Client: How does a nanobody grip a sheet surface where hydrophobic side chains lie among charged and polar ones? The target is a fibronectin type III domain-containing protein from Nitrosopumilus, possibly just one domain of it.

Target: MLFTLVVILNFDDVHAQPLQEVNADVIEFDGTFATVKISWNDNGASYYKVGCVSCMPNLSDTTTENLMVLANVASFADGNALLYVIAYDDADEIISAKQVMVKLK

Starting nanobody: QWQLVESGGGLVQAGGSLRLSCTASGFTSRLYWMGWYRQTAGNEREWVAFIDIDGETYYADSVKGRFTISRDNAKNTVYLQMNSLKPEDTAVYYCAAFDLRRVSFSWGQGTPVTVSS

Predicted structure:
Amino acid sequence: MLFTLVVILNFDDVHAQPLQEVNADVIEFDGTFATVKISWNDNGASYYKVGCVSCMPNLSDTTTENLMVLANVASFADGNALLYVIAYDDADEIISAKQVMVKLK
Amino acid sequence: QWQLVESGGGLVQAGGSLRLSCTASGFTSRLYWMGWYRQTAGNEREWVAFIDIDGETYYADSVKGRFTISRDNAKNTVYLQMNSLKPEDTAVYYCAAFDLRRVSFSWGQGTPVTVSS
């Protein structure tokens, strides 16, 4: 299992540090919409887009931090909300993306 | 122009199994998540399963332990293995792709599944 620095260099052209530890915590829920805190690892990205797959269109926002509080999150009919984080480099290329599920009801 | 083509639907008795397939074509990059939704008459479309670009899988509570999503990247195809089928699983099953660059869904035409008691 022990590796040299050569193994580390093999990470560089596949955006060597994928998004990990993506967590979603429900802060508030009014029965229809939630405020959710989403957080993740520092993966060396220039910025991130955070959004909601289960929501009506265009619920997304950007940040340079490793977290975001997203308001007006809605779930699918079964009460599960599906959120995403997309990491971008300084050339606006997507270097990693991850989904996270959270139960609202 | 994206195209998603589902196959594998049909009639099966309760307790049986089916395997759905969805092949994606016309995509210019591999930056997409794929998944399955289903819809019964008079109801909104409900999520069933997703698989992300890293191969991690997510399931609706109603299908966990019975359904398995998987992907063949060489064929741009996702599969939904549906085991221990119940009459409540009767629906039209839709393949969906979530394009990470457009932040939008593309949908297939649907494949009907009927589970008889």
């Amino acid at each position: 299992m022990l590796f040299t620095l050569v193994v580390i260099l093999n990470f560089d052209d596949v955006h060597a540090q994928p998004l990990q530890e993506v967590n979603a915590d429900v802060i508030e829920f009014d029965g229809t919409f939630a405020t959710v805190k989403i957080s993740w690892n520092d993966n060396g990205a220039s910025y991130y887009k955070v959004g909601c797959v289960s929501c009506m269109p265009n619920l997304s926002d950007t940040t340079t931090e490793n977290l975001m509080v997203l308001a007006n999150v809605a779930s699918f009919a079964d009460g599960n909300a599906l959120l995403y984080v997309i990491a971008y480099d300084d050339a606006d290329e997507i270097i990693s993306a991850k989904q996270v599920m959270v139960k609202l009801k | 122009q994206w195209q998603l083509v589902e196959s594998g639907g049909g009639l099966v008795q309760a307790g049986g199994s089916l395997r759905l397939s969805c092949t994606a074509s016309g995509f210019t990059s591999r930056l997409y998540w794929m998944g399955w939704y289903r819809q019964t008459a008079g109801n909104e479309r409900e999520w069933v399963a997703f698989i992300d670009i890293d191969g991690e899988t997510y399931y609706a509570d109603s299908v966990k332990g019975r359904f398995t999503i998987s992907r063949d990247n060489a064929k741009n195809t996702v599969y939904l293995q549906m085991n221990s089928l119940k009459p409540e699983d009767t629906a039209v099953y839709y393949c969906a792709a979530f394009d990470l660059r457009r932040v939008s869904f593309s949908w297939g035409q649907g494949t009907p599944v009927t589970v008889s008691s």

Consultant: It has to cover the greasy patches while compensating any polar groups it shields from water. The structures here are computed, so every effect on binding is a prediction rather than a measurement. Numbering is sequential along each chain, with no antibody scheme, and each step is compared with the working design, the best so far.

Client: In the binder's CDR2, Asp52 forms a salt bridge with target Lys98. What does p.Asp52Lys do?

Consultant: Predicted affinity decreases, and Asp52 stays. No reliable bound arrangement emerges, but repulsion between the new lysine and target Lys98 is a plausible cause.

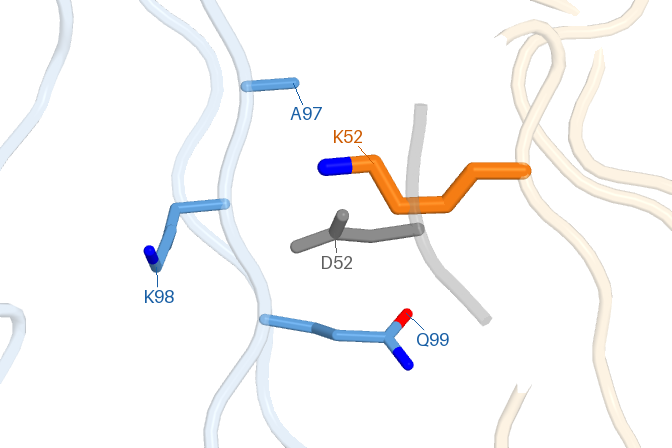
The p.Asp52Lys site beside target Ala97, Lys98 and Gln99, with the old side chain gray, the new one orange and target residues blue. Each close-up shows one of several predicted models, with close polar atoms joined by dashes; some don't hold up in repeat predictions, and the text doesn't count them.

Client: Binder Tyr58 lies against target Gln99 and hydrogen-bonds to its backbone. What about p.Tyr58Gln?

Consultant: It is predicted to be harmless, though it is not kept. Glutamine only grazes Gln99, and the binder's framework loses contacts with target Phe76 and Lys103. The contacts do not explain why these losses cost so little.

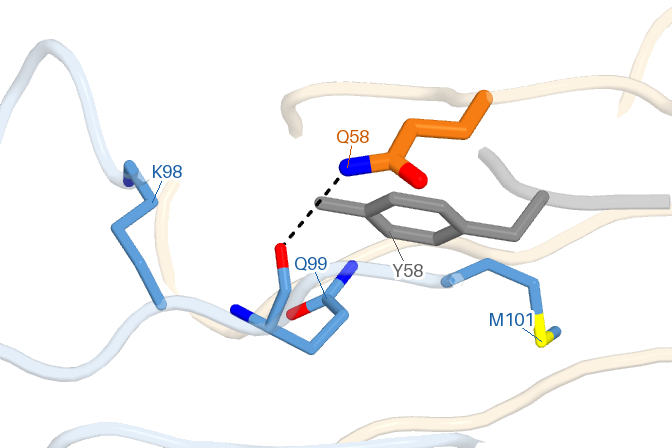
The replacement p.Tyr58Gln near target Lys98, Gln99 and Met101.

Client: In CDR1, Trp33 covers target Tyr84, Ala97, Lys98 and Gln99. How does p.Trp33Thr fare?

Consultant: Predicted affinity holds level, and tryptophan stays. Threonine touches and hydrogen-bonds to Gln99, while binder Ile53 reaches target Ala97, perhaps making up for the missing ring.

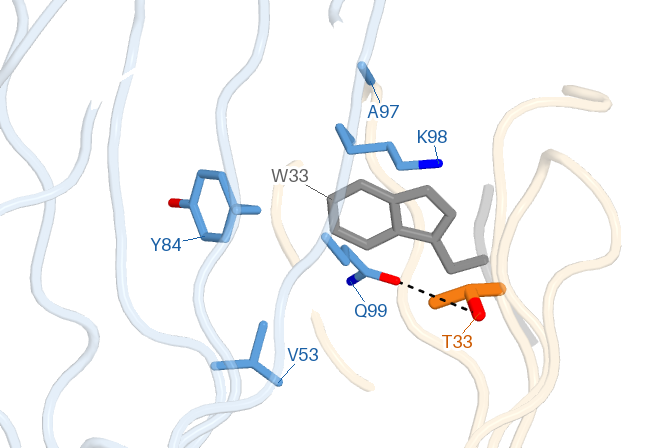
The p.Trp33Thr site with target Tyr84, Ala97, Lys98 and Gln99.

Client: And p.Trp33Val + p.Asp54Trp? That changes the same ring along with CDR2's Asp54, which pairs with target Lys98.

Consultant: Binding is predicted to be about the same, so neither is adopted. Valine retains only Gln99. The new tryptophan meets target Gln17, Pro18 and Ala97 and hydrogen-bonds to the backbone of Ala16. Gains and losses may cancel.

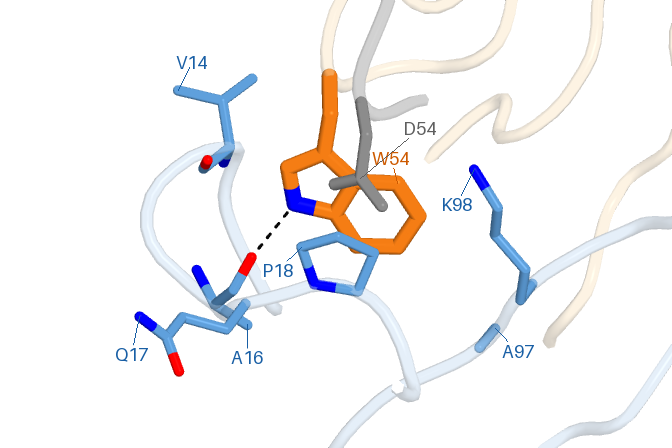
The replacement p.Asp54Trp among target Ala16, Gln17, Pro18, Ala97 and Lys98.

Client: What happens with p.Asp52Ser, at the other aspartate bridging to target Lys98?

Consultant: This is predicted to strengthen binding, and it enters the working design. Serine just brushes target Gln99, while the backbone of binder Val103 gains a hydrogen bond to target Asn58. A small neutral group may be cheaper to bury than a carboxylate, especially with other binder acids available to Lys98.

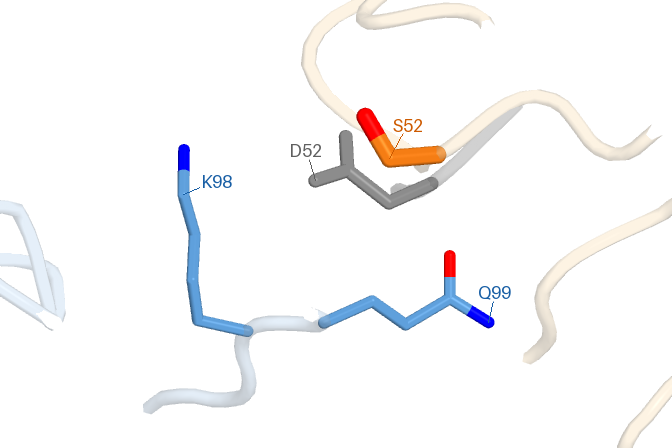
The p.Asp52Ser site beside target Lys98 and Gln99.

Client: Binder Trp33 now rests on target Tyr84, Ala97 and Gln99. What follows from p.Trp33Arg?

Consultant: Predicted affinity decreases sharply, and the replacement is dropped. There is no dependable model of the complex. I infer that a positive charge is poorly accommodated in this partly hydrophobic spot near target Lys98.

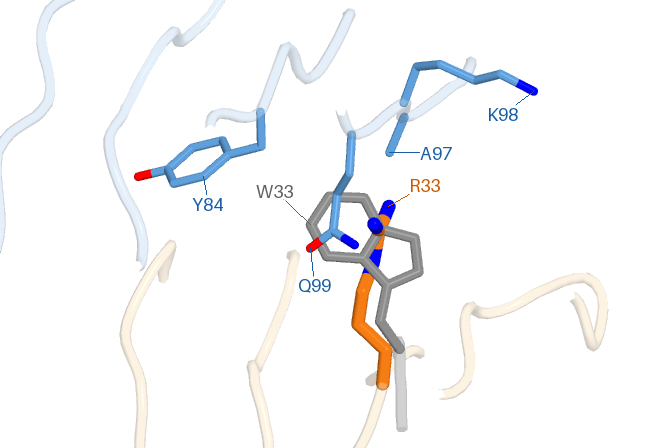
The replacement p.Trp33Arg near target Tyr84, Ala97, Lys98 and Gln99.

Client: In CDR3, Val103 touches target Tyr84 and makes that backbone bond to Asn58. What about p.Val103Glu?

Consultant: It is expected to enhance affinity greatly, and it is carried forward. Glutamate preserves both contacts, adds a salt bridge to target Lys49, and hydrogen-bonds to target Ser60 and Tyr84. The likely advantage is that one carboxylate satisfies a cluster of polar partners that valine's side chain cannot.

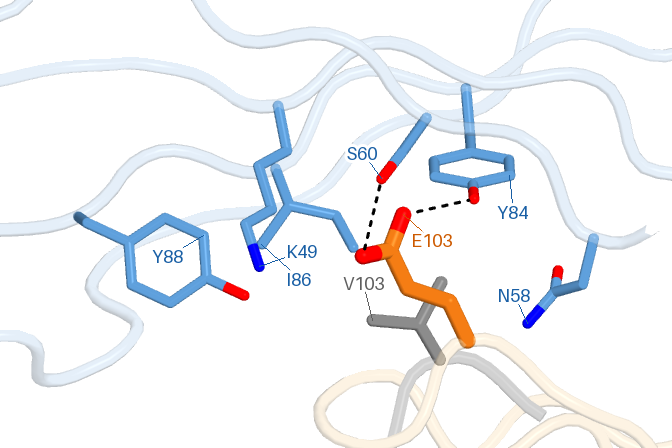
The p.Val103Glu site with target Lys49, Asn58, Ser60 and Tyr84.

Client: Binder Ser52 has only a glancing contact with target Gln99. How does p.Ser52Gln compare?

Consultant: It is predicted to weaken binding, so serine remains. Glutamine lies against target Lys98 and Gln99 and bonds to the latter's backbone. However, binder Tyr58 loses target Leu82, and binder Asp61 loses hydrogen bonds to target Asp78 and Asn80. The longer side chain may gain local contacts by shifting the rest of the interface.

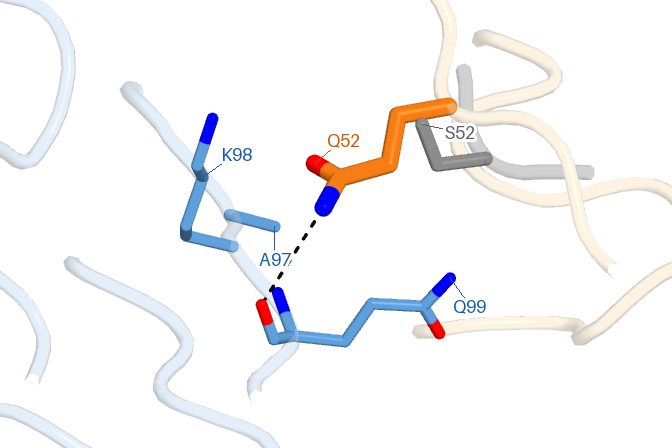
The replacement p.Ser52Gln beside target Ala97, Lys98 and Gln99.

Client: Take p.Arg30Tyr + p.Phe105Ile. Arg30 in CDR1 has no persistent partner, and Phe105 in CDR3 touches target Val53.

Consultant: The pair is predicted to be very harmful and is discarded. Tyrosine finds no lasting partner either, and isoleucine still meets Val53, but binder Tyr58 and Asp61 lose the same contacts as in the previous step. Altered seating is possible, though neither replacement can be blamed individually.

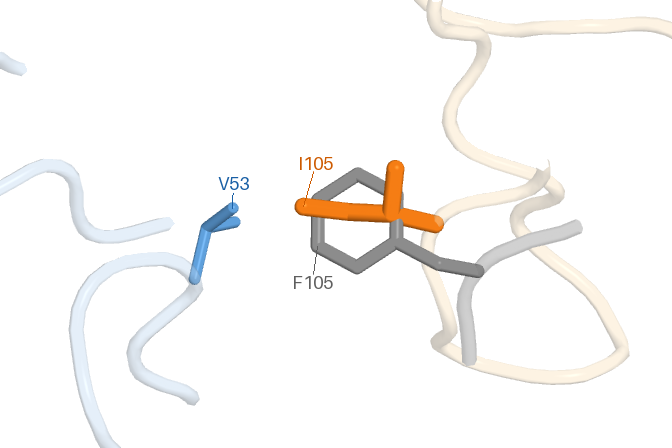
The p.Phe105Ile site beside target Val53.

Client: Leu31 in CDR1 contacts target Leu5 and Ile94. What does p.Leu31Phe do?

Consultant: Predicted affinity is essentially unchanged, and the working design keeps leucine. Phenylalanine retains Ile94 but not Leu5, and binder Phe98 parts from target Asn58. One hydrophobic group seems to serve about as well as the other here.

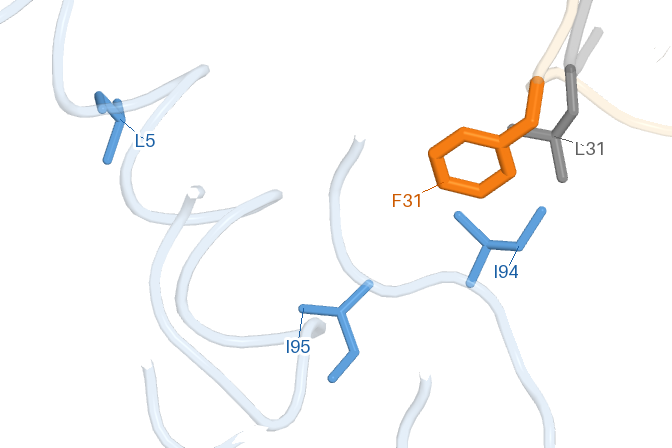
The replacement p.Leu31Phe near target Leu5, Ile94 and Ile95.

Client: And p.Trp33Leu, where the binder's ring currently touches target Tyr84 and Gln99?

Consultant: This is predicted to be neutral and is set aside. Leucine meets target Val53 and Gln99. Binder Leu100 trades target Ile86 for Tyr84, while binder Tyr37 and Phe105 lose their contacts. The packing appears to rearrange without net benefit.

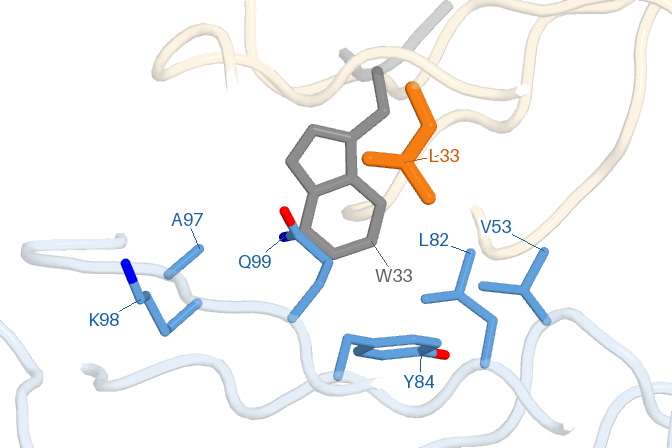
The p.Trp33Leu site among target Val53, Leu82, Tyr84 and Gln99.

Client: What about p.Trp33Glu + p.Asp54Met, changing that ring and the aspartate paired with target Lys98?

Consultant: Together they are expected to reduce affinity severely, and neither is kept. The binder's placement becomes uncertain. Burying a charge at its position 33 would fit the arginine result, but the lost salt bridge or the methionine could also contribute.

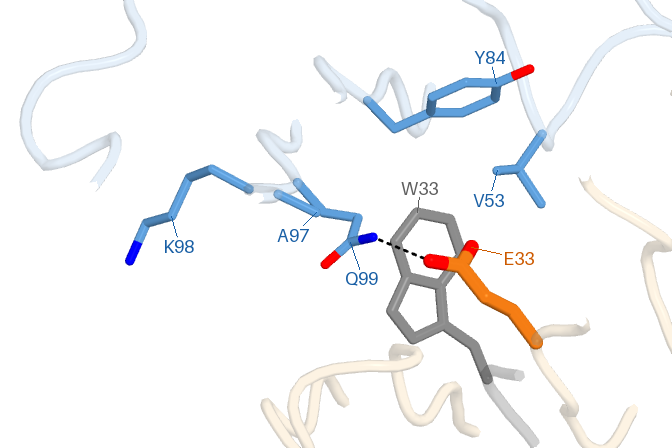
The replacement p.Trp33Glu near target Val53, Tyr84, Lys98 and Gln99.

Client: Returning to binder Ser52 and its light touch on target Gln99, how does p.Ser52Asn fare?

Consultant: No real change in affinity is predicted, so serine stays. Asparagine also just skims Gln99. Being neutral and shorter than glutamine, it probably fits without disturbing its neighbors.

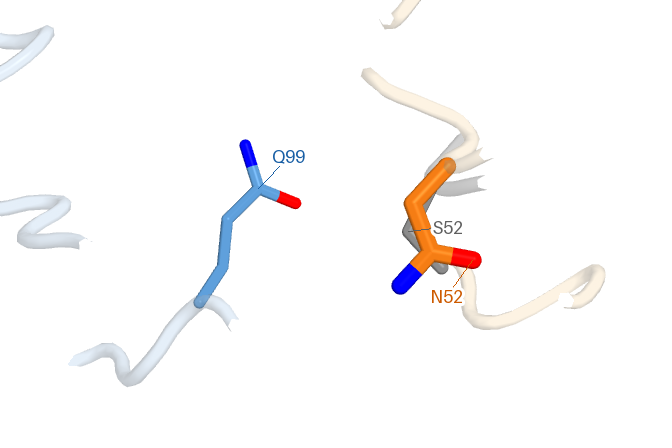
The p.Ser52Asn site beside target Gln99.

Client: Suppose the step is p.Leu31Phe + p.Trp33Leu. Binder Leu31 touches target Leu5 and Ile94, and binder Trp33 touches target Tyr84 and Gln99.

Consultant: Predicted affinity increases, and both join the working design. Phe31 lies on target Ile94 and Ser96, and Leu33 on Gln99. Binder Phe50 gains target Phe76 and binder Leu100 moves from target Ile86 to Tyr84, although some contacts go, including binder Glu103's backbone bond to target Asn58. Each replacement is neutral alone, so the benefit seems to need both, perhaps because shrinking one side chain lets the enlarged one settle.

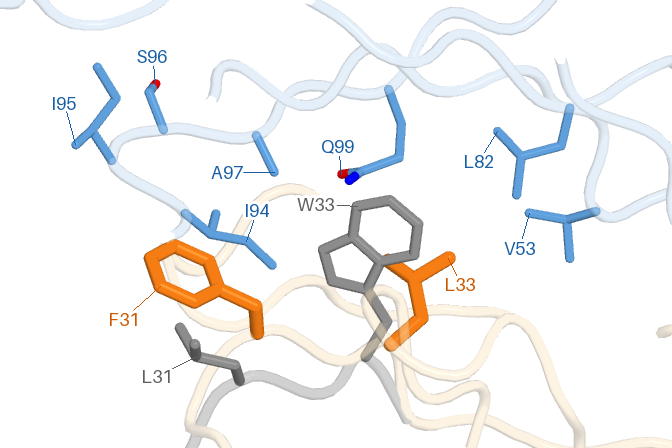
The pair p.Leu31Phe + p.Trp33Leu with target Val53, Ile94, Ser96 and Gln99.

Client: In CDR3, Phe98 contacts target Val53, Asn58 and Tyr84, and Leu100 shares that tyrosine. What does p.Phe98Asn + p.Leu100Met do?

Consultant: It is predicted to weaken binding greatly and is rejected. No trustworthy complex is available to inspect. Exchanging an aromatic ring for a small amide over a hydrophobic patch is a likely cost, but the methionine's share cannot be separated.

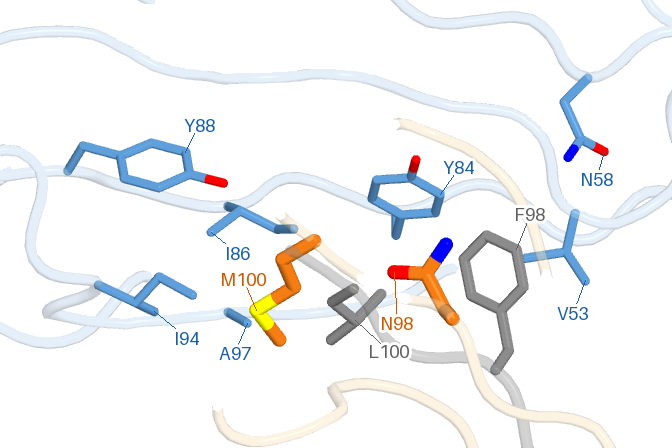
The pair p.Phe98Asn + p.Leu100Met near target Val53, Asn58, Tyr84 and Ile86.

Client: Binder Tyr58 now spans target Leu82, Gln99 and Met101, with a hydrogen bond to the Gln99 backbone. What about p.Tyr58His?

Consultant: That is expected to reduce affinity, so tyrosine remains. Histidine keeps Leu82 and Met101 but loses Gln99. That loss may matter here, although glutamine gives up the same bond without penalty in the starting design, so it is an incomplete explanation.

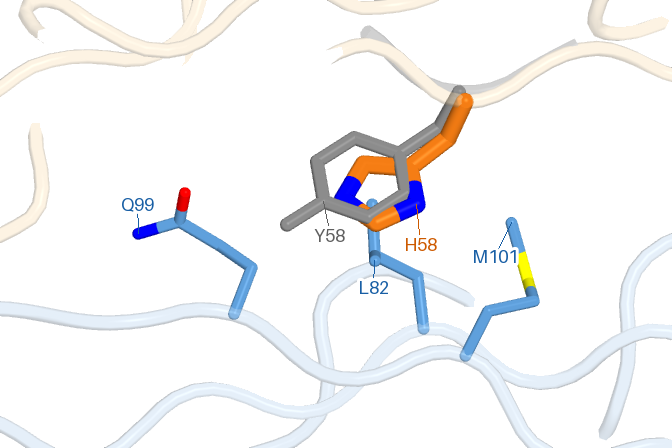
The p.Tyr58His site with target Leu82, Gln99 and Met101.

Client: Binder Glu103 bridges to target Lys49 and hydrogen-bonds to Ser60 and Tyr84. How does p.Glu103Thr compare?

Consultant: It is predicted to be harmless, with no gain to displace glutamate. Threonine hydrogen-bonds to Lys49 and Tyr84, and the backbones of binder Leu100 and Arg101 also engage that lysine. Neutral hydrogen bonds can apparently stand in for the salt bridge.

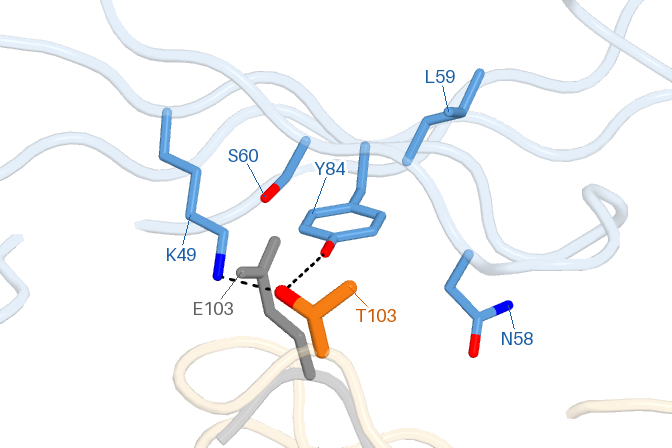
The replacement p.Glu103Thr near target Lys49, Asn58, Ser60 and Tyr84.

Client: Ile53 in CDR2 makes no consistent contact with the target. What follows from p.Ile53Phe?

Consultant: This one is predicted to be helpful and is kept. The ring reaches target Ala97, and binder Glu103 regains its backbone bond to target Asn58. The extra reach probably covers a small nonpolar surface that isoleucine does not reliably contact.

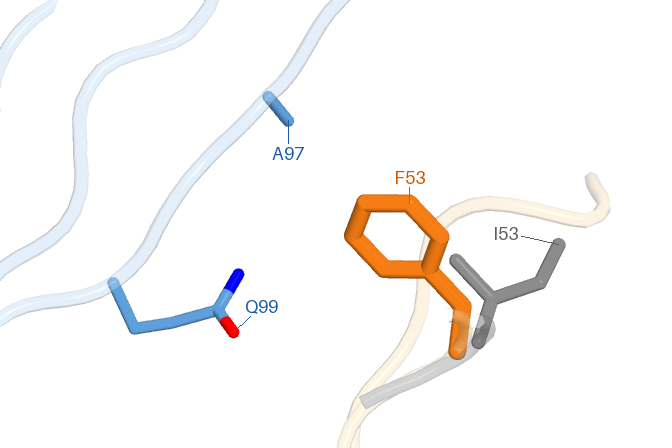
The p.Ile53Phe site beside target Ala97 and Gln99.

Client: Which design ranks highest overall?

Consultant: The one carrying p.Leu31Phe + p.Trp33Leu + p.Asp52Ser + p.Ile53Phe + p.Val103Glu. Its predicted affinity is far above the starting design's, and its interface is modeled with confidence.

Final nanobody: QWQLVESGGGLVQAGGSLRLSCTASGFTSRFYLMGWYRQTAGNEREWVAFISFDGETYYADSVKGRFTISRDNAKNTVYLQMNSLKPEDTAVYYCAAFDLRRESFSWGQGTPVTVSS

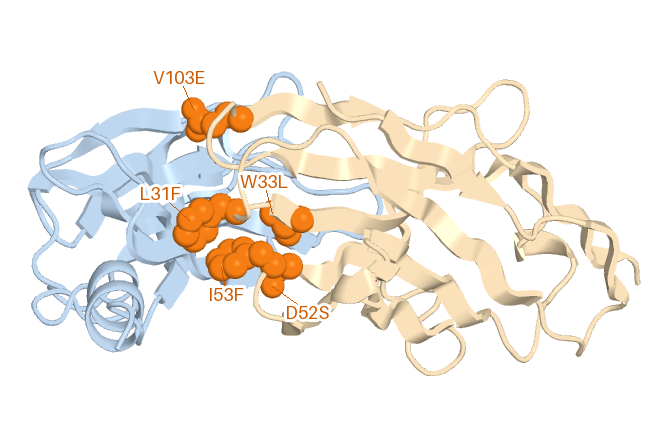
The whole final complex, with the target pale blue, the binder pale orange and side chains that differ from the start as orange spheres.

Client: So what does this target want from a binder?

Consultant: The predictions favor broad hydrophobic coverage. Binder Phe98, Leu100 and Phe105 cover the target's Val53 and Tyr84 patch, while binder Trp47, Phe50 and Tyr58 cover target Phe76, Leu82 and Met101. Phenylalanines at binder positions 31 and 53 extend this over target Ile94 and Ala97, the former paying off alongside Leu33.

They also favor well-placed polar groups: glutamate or threonine at binder position 103, facing target Lys49 and Tyr84, and a short neutral residue such as serine or asparagine at position 52. Binder Asp61 and Arg101 supply modeled salt bridges to target Lys103 and Glu93, though no step tests them directly.

On the binder, the predictions argue against charge at position 33, where several neutral side chains are tolerated, against lysine or glutamine at 52, and against histidine at 58. They also suggest keeping the rings at 98 and 105, although that evidence comes only from paired replacements.